# Meeting an acidic, greasy helical surface: a nanobody's contacts, swap by swap

What must a binder offer a surface that is both greasy and charged? The target here is a DUF1311 domain-containing protein from Pseudomonadota, and the binder is a nanobody. Structures and outcomes alike are computed, not measured, so every effect on binding below is a prediction read from models.

Target sequence: MRVDGMRAGLLCAALVTGWPATAAESAGDYGGSLSRVYLAHQRLLAVRDACDRAFPAQAKANEKAYAAWRARHKALLAELDARVAMMIRGSSKDEKDYMRNIGKYEGTILEYRNGERDDLLAQPRDGMEQGCADYRSYLTGSGSDFTKEYADELRELRKRKLPQE

Starting nanobody: EVQLVESGGGLVQAGGSLRLSCAASGSIFLIRFMGWYRQAPGKQRVVVASITSRGTTDYSNSVKGRFTISRDNAKNTVYLQMNSLKPEDTAVYYCWLLGVYGEEYWGQGTQVTVSS

The predicted pose of the binder on its target:
């Protein structure tokens, strides 16, 4: 059995398949919960990238709205990063293997983000224009509060303690 | 507000074919997936097929090679071509749409009945 592939592969498989579309029900374990919250953030980055490419005049406004959202989620995002690192280290033999697995993970995340961006850019332009205007409204609305929207996932994740510090 | 309008269900003999259609209307802007789920009597609703705006498809194992999902982005319409139908394909088929922020939308369902 491939230990590194099993643990990192479960997270990577959940990241790249997008199937089933509401993965919350089919992946109620730690890895699935982490993937759902982590990828939700990656999709926000993908929407920004798509919208900035399609409508460059909006890019400054999009950046400002995202920066405010990111600031409100600073602690959560740091926790997610730490939990990803913990999962990857748990499936790594040594430090060299860990660094390699981090690189694989980063590549997988980039592929995921680029794929989500490209899917958005394939939509009709008039619908895309309204959707990109909605991005800034979403980021300032209550529906973008990840601590509430992913409370169940966060509860599952927090059953495992992070390493010290 | 999003509405999904399904059509194309019905009764067909085993080995036959049906084509389902689903048109999405309303305020639909940032779509991740369109697709189809089905629910057999007394069973949970399960995924059948999904498609992205670029046309990337995924199928449940039970329908691979027999069903084909396709999409017309300009019309926000998704199609399910169902060939080599079997009695176990009998179910209510639901159109499904997932937005980028996790919004889910469901059609009313259309009955597909495959007689032996």
């Amino acid at each position: 059995m491939r230990v590194d592939g099993m643990r990192a592969g479960l997270l990577c498989a959940a990241l790249v398949t997008g199937w089933p579309a509401t993965a919350a029900e089919s992946a109620g374990d730690y890895g699935g919960s982490l993937s759902r919250v982590y990828l939700a953030h990656q999709r926000l980055l993908a929407v920004r990238d798509a919208c900035d490419r399609a409508f460059p005049a909006q890019a400054k406004a999009n950046e400002k709205a995202y920066a405010a959202w990111r600031a409100r989620h600073k602690a959560l995002l740091a926790e997610l990063d730490a939990r990803v690192a913990m999962m990857i280290r748990g499936s790594s033999k040594d430090e060299k293997d860990y660094m390699r697995n981090i690189g694989k993970y980063e590549g997988t995340i980039l592929e995921y983000r680029n794929g989500e961006r490209d899917d958005l850019l394939a939509q009709p332009r008039d619908g895309m224009e309204q959707g990109c205007a909605d991005y800034r409204s979403y980021l300032t609305g209550s529906g973008s509060d990840f601590t509430k929207e992913y409370a169940d996932e966060l509860r599952e994740l927090r059953k495992r303690k992070l390493p010290q510090e | 507000e999003v509405q999904l309008v399904e059509s194309g269900g019905g009764l067909v003999q085993a080995g036959g074919s049906l084509r389902l259609s689903c048109a999405a209307s309303g305020s639909i802007f940032l779509i991740r997936f369109m697709g189809w789920y089905r629910q057999a009597p007394g069973k949970q609703r399960v995924v059948v097929a999904s498609i992205t705006s670029r046309g990337t498809t995924d199928y449940s194992n039970s329908v691979k090679g027999r069903f084909t999902i396709s999409r017309d982005n300009a019309k926000n319409t998704v199609y399910l071509q169902m060939n080599s139908l079997k009695p176990e394909d009998t179910a209510v088929y639901y159109c499904w749409l997932l937005g980028v922020y996790g919004e889910e939308y469901w059609g009313q369902g259309t009955q597909v009945t495959v007689s032996s």

Residues are counted sequentially along each chain as shown.

The target's site is mostly helical. Acids E116, D118, D119, D126 and D134 share it with nonpolar L11, V47, L120 and M128, while R43 adds a positive charge. A binder therefore has to answer negative charge without giving up close nonpolar packing. The starting nanobody brings arginines R32 and R54 to the acids, and F29, L30 and Y101 to the less polar ground. Which of these side chains can change, and into what?

## F33→T + R54→V + D58→L

What if three positions in the first two loops change together? In the starting nanobody, R54 forms a salt bridge with the target's D119 and a hydrogen bond to the backbone of G115. D58 rests on W19, and F33 has no steady contact.

This design is a much poorer predicted binder, so the start remains the working design. The model finds no reliable placement for the new side chains. One plausible factor is that uncharged V54 cannot pair with D119, but the three swaps cannot be separated.

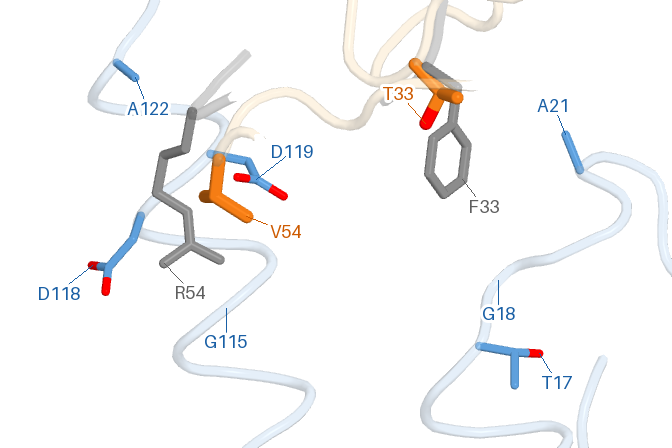
R54→V and F33→T laid onto the earlier pose, old side chains gray and new ones orange, with target residues including G115, D118 and D119 in blue. These views use one predicted model apiece and draw its polar contacts as dashes; the text follows the consensus of the predictions, so the two can differ.

## F29→L + R54→D + D58→G

Can the same arginine become an acid while its neighbors shrink? F29 lies against the target's G127, Q130 and G131; R54 and D58 hold the contacts just described.

The combination is predicted to be very harmful and is dropped. D54 still sits on D119, now with its backbone hydrogen-bonded there, but L29 only grazes Q123 and G127, and G58 touches nothing steadily. Placing one acid beside another probably contributes to the loss, though the swaps came as a set.

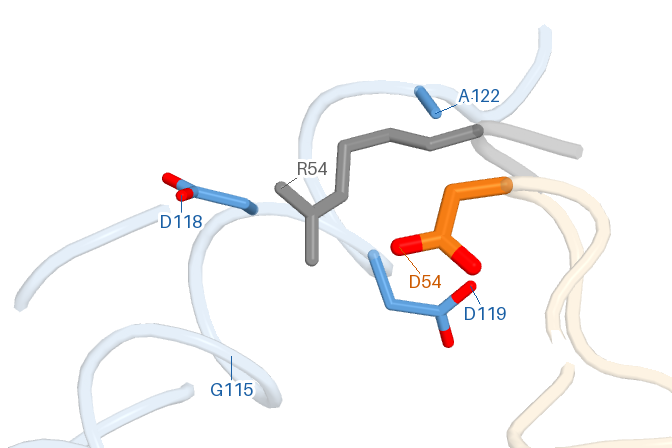
R54→D beside the target's G115, D118, D119 and A122.

## Y101→F

Does the third loop's tyrosine need its hydroxyl? Y101 packs against the target's L44 and Y138, and this swap removes only that polar group.

The result is a poorer predicted binder, and Y101 stays. F101 keeps both neighbors and even adds Y135, so lost packing does not explain the drop. The missing hydroxyl may matter, but the contacts do not show how.

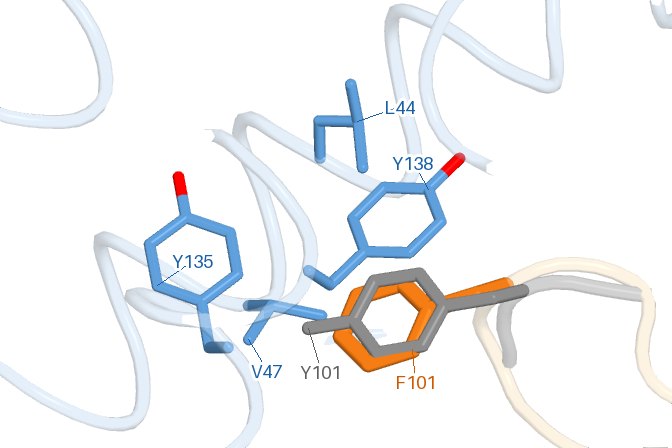
Y101→F with the target's L44, V47, Y135 and Y138.

## L30→A

How much side chain is needed at position 30? L30, in the first loop, packs on the target's L120 and G131.

Cutting it to alanine gives a much poorer predicted binder, so the leucine is kept. A30 makes only slight contact with L120 and Q123, and the whole pose moves. The likely reason is size: alanine leaves less nonpolar surface to cover this patch.

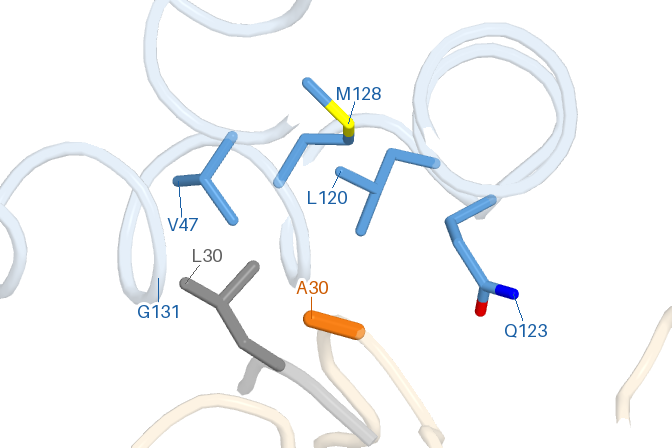
L30→A near the target's V47, L120, Q123, M128 and G131.

## R32→Y + W96→Y + Y101→D

Could aromatic rings stand in for a charge, while an acid replaces a ring? R32 forms a salt bridge with the target's E116, hydrogen-bonds to Y112 and packs on R43 despite the like charge. W96 has no steady contact; Y101 packs on L44 and Y138.

This design is predicted to be strongly harmful, and the working design is unchanged. None of the three new residues is placed reliably. Losing the positive charge facing E116 may be part of the cause, but no single swap can be blamed.

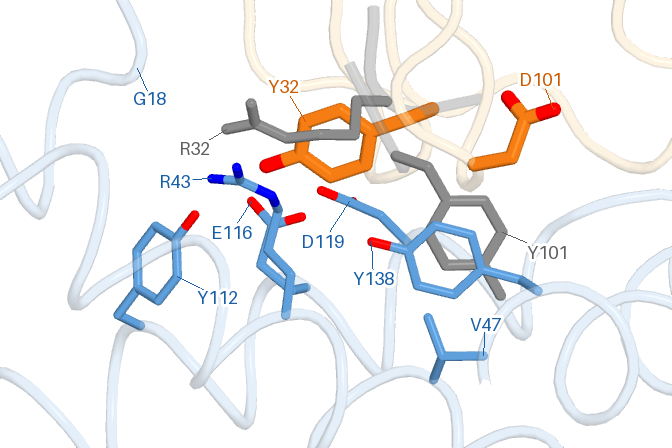
R32→Y and Y101→D laid onto the earlier pose, with target residues including R43, E116 and Y138.

## F29→Y + R32→D + R54→K

What if one arginine turns acidic and the other becomes lysine? F29 packs on the target's G127, Q130 and G131, R32 pairs with E116, and R54 pairs with D119.

Predicted binding falls sharply, and all three swaps are set aside. Y29 keeps G127 and Q130. K54 still packs on D119 but shows no salt bridge, and D32 now faces E116. Like charges there are a reasonable suspect, without isolating D32 as the cause.

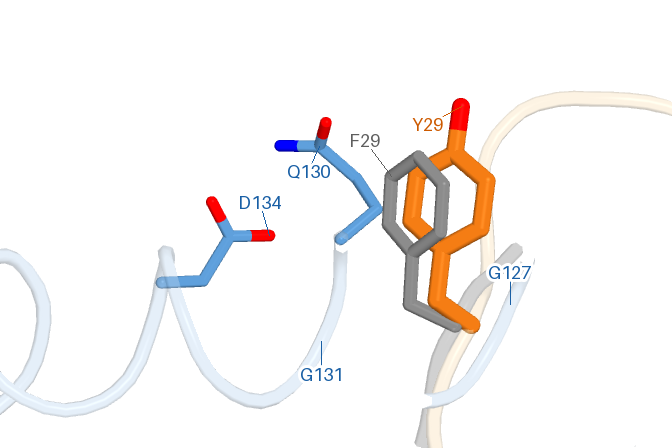
F29→Y beside the target's G127, Q130, G131 and D134.

## F29→P + R32→Y + F33→N

Can the first loop take three changes at once? F29 covers G127, Q130 and G131 on the target, R32 engages E116 and Y112, and F33 has no steady partner.

The answer is a much poorer predicted binder, so the loop keeps its earlier sequence. No dependable contacts can be read for the new residues. The design gives up both an aromatic ring and a positive charge, either of which could matter.

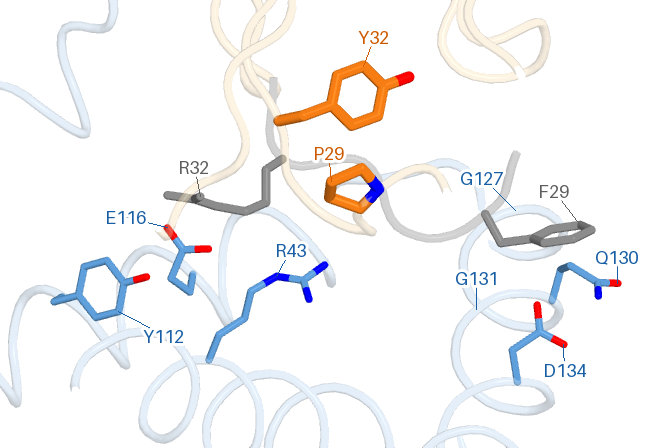
R32→Y and F29→P, with target residues including R43, E116, G127 and Q130.

## L98→Y

What about a residue that seems to do nothing at the interface? L98, in the third loop, has no steady target contact, which might suggest room for a larger ring.

The swap is predicted to be harmful, and L98 remains. Y98 only grazes the target's A21 and R43, while F29 loses its packing on G131. These small changes do not clearly explain the result.

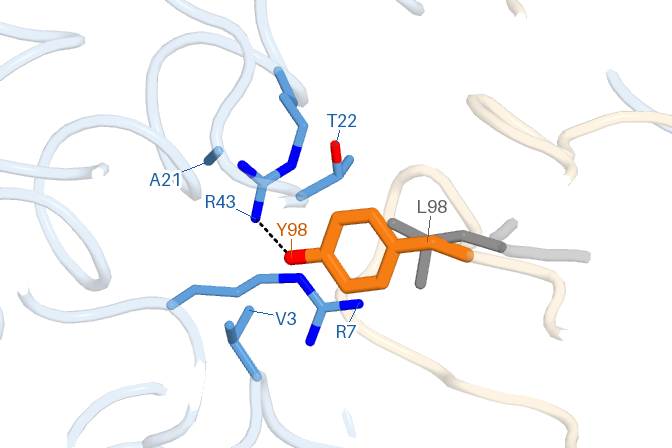
L98→Y near the target's V3, R7, A21, T22 and R43.

## I31→L + R54→K + Y101→D

Does lysine at 54 fare differently in other company? I31 offers a backbone hydrogen bond to the target's Q123, R54 forms its salt bridge with D119, and Y101 packs on L44 and Y138.

Here too the design is a far poorer predicted binder and goes no further. The model gives no trustworthy pose for the new residues. Aspartate at 101 would put a charge where an aromatic ring met nonpolar L44, a possible but unisolated cause.

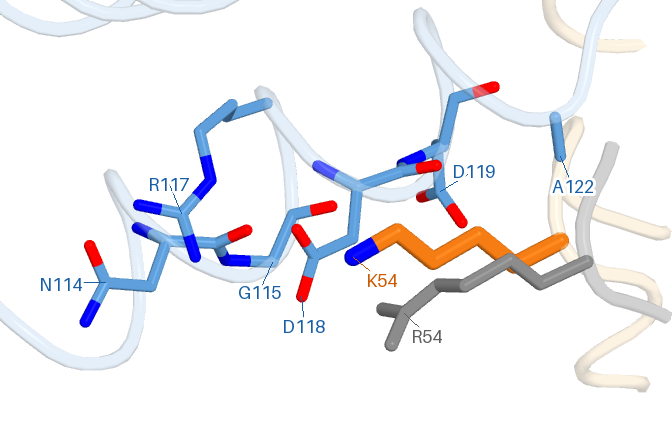
R54→K laid onto the earlier pose, with target residues including G115, D118 and D119.

## R32→L

What does R32 contribute when nothing else changes? It packs on the target's R43, bonds to Y112 and pairs with E116; leucine could keep only the packing.

Alone, this swap is predicted to be severely harmful, so the arginine returns. L32 still packs on R43, while L30 gains M128 and Y101 gains Y135. Those gains do not compensate, plausibly because leucine has no charge to offer E116.

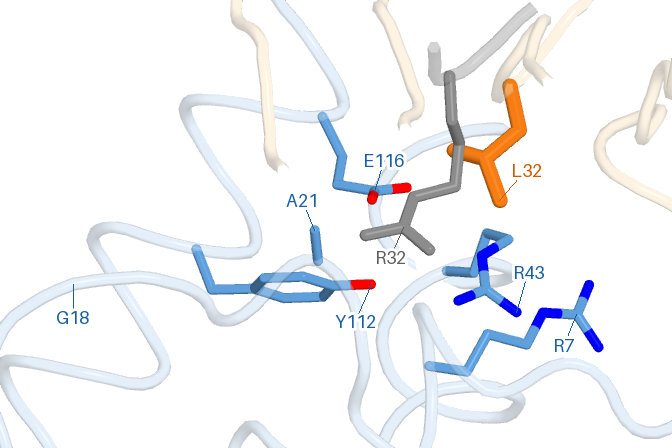
R32→L with target residues including R43, Y112 and E116.

## R32→H + Y59→E + Y101→H

Could histidine serve at both 32 and 101? R32 meets E116 and Y112 on the target, Y101 meets L44 and Y138, and Y59 has no steady contact.

Together the swaps make a much poorer predicted binder, and none is carried forward. Their contacts cannot be read with confidence. Histidine is a weaker base than arginine, so a less dependable charge near E116 may contribute.

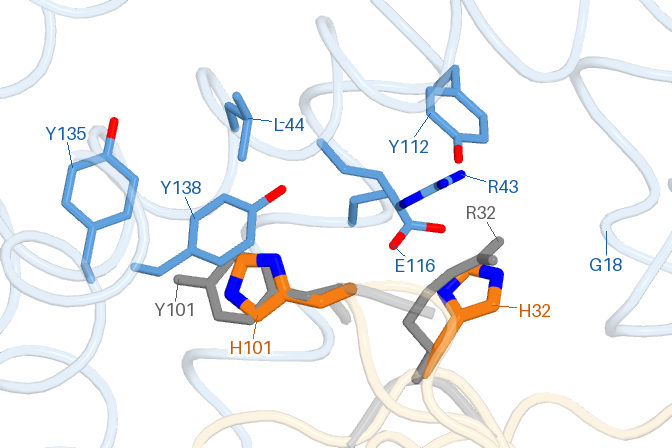
R32→H and Y101→H laid onto the earlier pose, with target residues including L44, Y112, E116 and Y138.

## R32→S + S53→R + R54→E

Can the positive charge move one position along? R32 and R54 pair with the target's E116 and D119, while S53 packs on A122. This design removes both arginines and places a new one at 53.

It is predicted to be very harmful, leaving the working design as it was. The new residues have no reliable placement. E54 would bring an acid toward D118 and D119, a likely problem, though the triple swap hides each share.

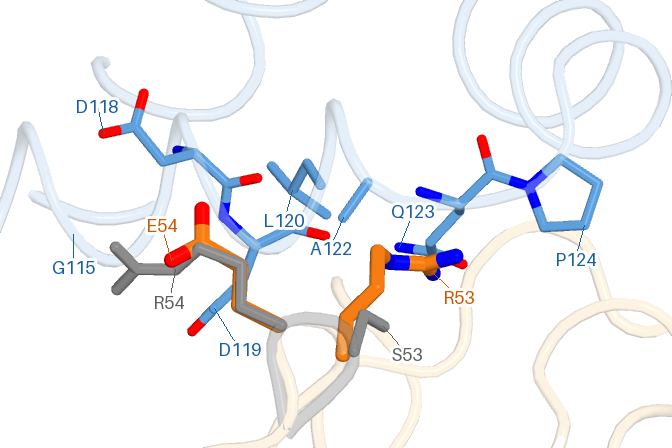
R54→E and S53→R laid onto the earlier pose, with target residues including D118, D119, A122 and Q123.

## F29→L + T52→K + W96→F

What if a lysine joins the second loop while two aromatic positions change? F29 packs on the target's G127, Q130 and G131, T52 hydrogen-bonds to D119, and W96 has no steady contact.

This is a better predicted binder, and all three swaps enter the working design. K52 forms a salt bridge with E116 and packs on D119. L29 makes only light contact, F96 none that is steady, and R32 loses its bonds to Y112 and E116. The new positive charge probably helps, but the swaps were not tested separately.

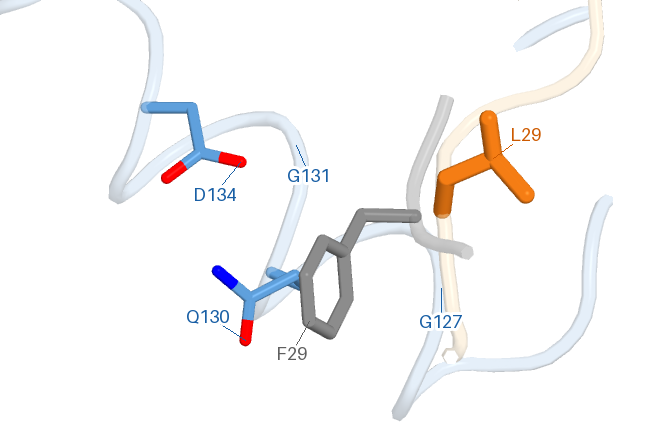
F29→L beside the target's G127, Q130, G131 and D134.

## L98→T

Would a smaller, more polar residue suit position 98? L98 still has no steady target contact in the new working design.

Threonine gives a poorer predicted binder, so L98 stays. T98 only brushes V3. R32 regains its salt bridge with E116 and V100 packs on V47, while Y101 leaves G131. With gains as well as losses, the contacts leave the outcome unexplained.

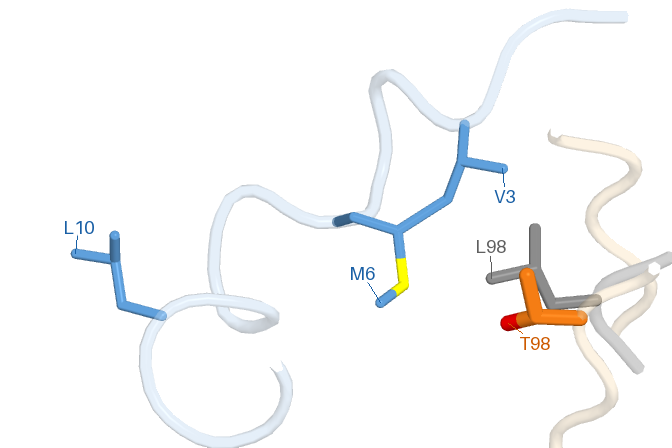
L98→T near the target's V3, M6 and L10.

## F33→Y + S53→R + Y101→F

How do three swaps fare on the improved background? F33 now packs on the target's L10, and S53 hydrogen-bonds to the backbone of D119. Y101 packs on V47, G131, D134, Y135 and Y138, with hydrogen bonds to the backbone of G131 and Y135.

The combination is predicted to be strongly harmful and is discarded. R53 packs on A122 and Q123, but Y33 has no steady contact and F101 loses both hydrogen bonds. The missing hydroxyl may contribute, alongside the other changes.

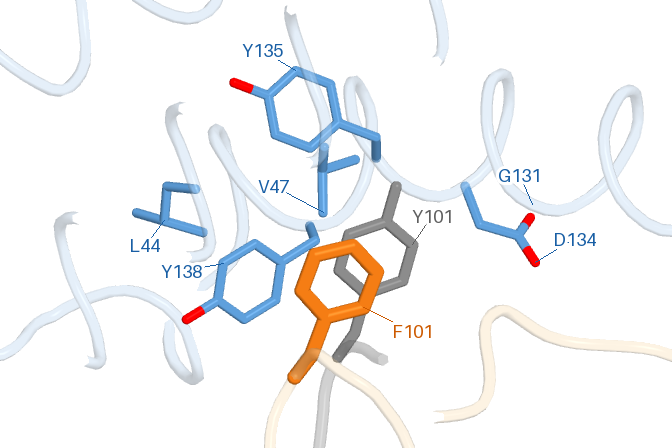
Y101→F with target residues including L44, G131, Y135 and Y138.

## S53→Y

What does a large aromatic residue do at 53? S53 offers the target one hydrogen bond, to the backbone of D119.

This single swap yields a better predicted binder, and Y53 joins the working design. It packs on A122, Q123 and P124, with its own backbone hydrogen-bonded to D119. R54 loses its salt bridge with D119 and its bond to G115, yet the balance is favorable, probably because tyrosine covers more surface.

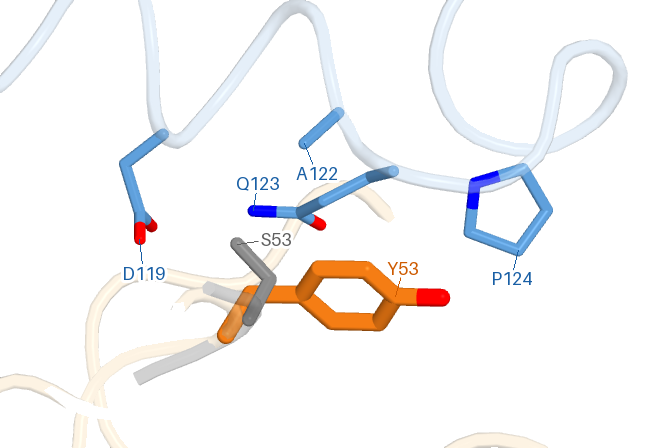
S53→Y beside the target's D119, A122, Q123 and P124.

## F96→L

Does position 96 need an aromatic ring? F96 has no steady target contact in the working design.

Leucine is predicted to be harmless, with binding about the same, so F96 is retained. L96 gains packing on V3 and the pose shifts, but this extra contact brings no clear benefit.

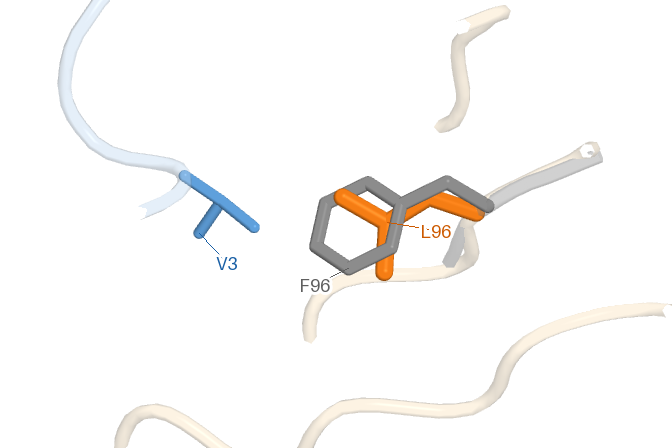
F96→L near the target's V3.

## The sequence that results

Which design stands at the end? It is the one carrying F29→L + T52→K + S53→Y + W96→F, a far better predicted binder than the starting nanobody.

Final nanobody: EVQLVESGGGLVQAGGSLRLSCAASGSILLIRFMGWYRQAPGKQRVVVASIKYRGTTDYSNSVKGRFTISRDNAKNTVYLQMNSLKPEDTAVYYCFLLGVYGEEYWGQGTQVTVSS

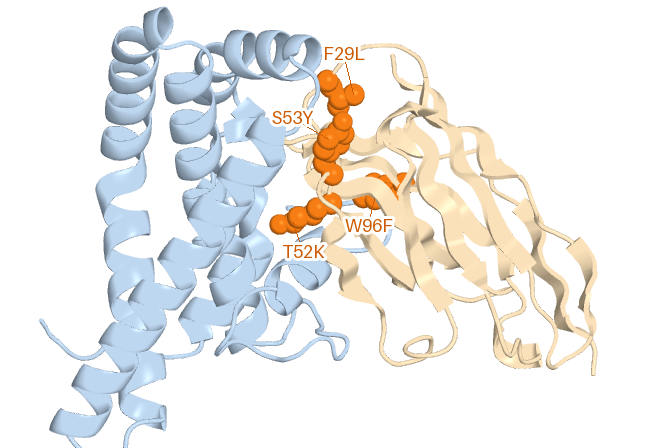
The whole final complex, target pale blue and binder pale orange, with side chains that differ from the start as orange spheres.

## What does this target want from a binder?

The predictions favor positive charge near the acids and broad, well-fitted packing around them. K52 reaches E116 and D119, though its benefit was never isolated. R32 is best kept: leucine alone is very costly, and every group replacing it fares badly. Yet R32 no longer pairs with E116 in the final model, so that salt bridge cannot be its whole value.

For packing, position 30 favors leucine over alanine, and position 53 favors tyrosine over serine. Y101 reaches V47, G131, D134, Y135 and Y138; losing only its hydroxyl is predicted to hurt. L98 also merits keeping, although its contacts do not say why.

Elsewhere the advice is looser. Every group that changes R54 does poorly, so arginine is the cautious choice, even though its salt bridge proves dispensable once Y53 is present. Position 29 accepts leucine in one successful group but not in another, and 96 tolerates phenylalanine or leucine. What to avoid is clearest in chemical terms: acids facing E116, D118 or D119, and a shortened side chain at 30.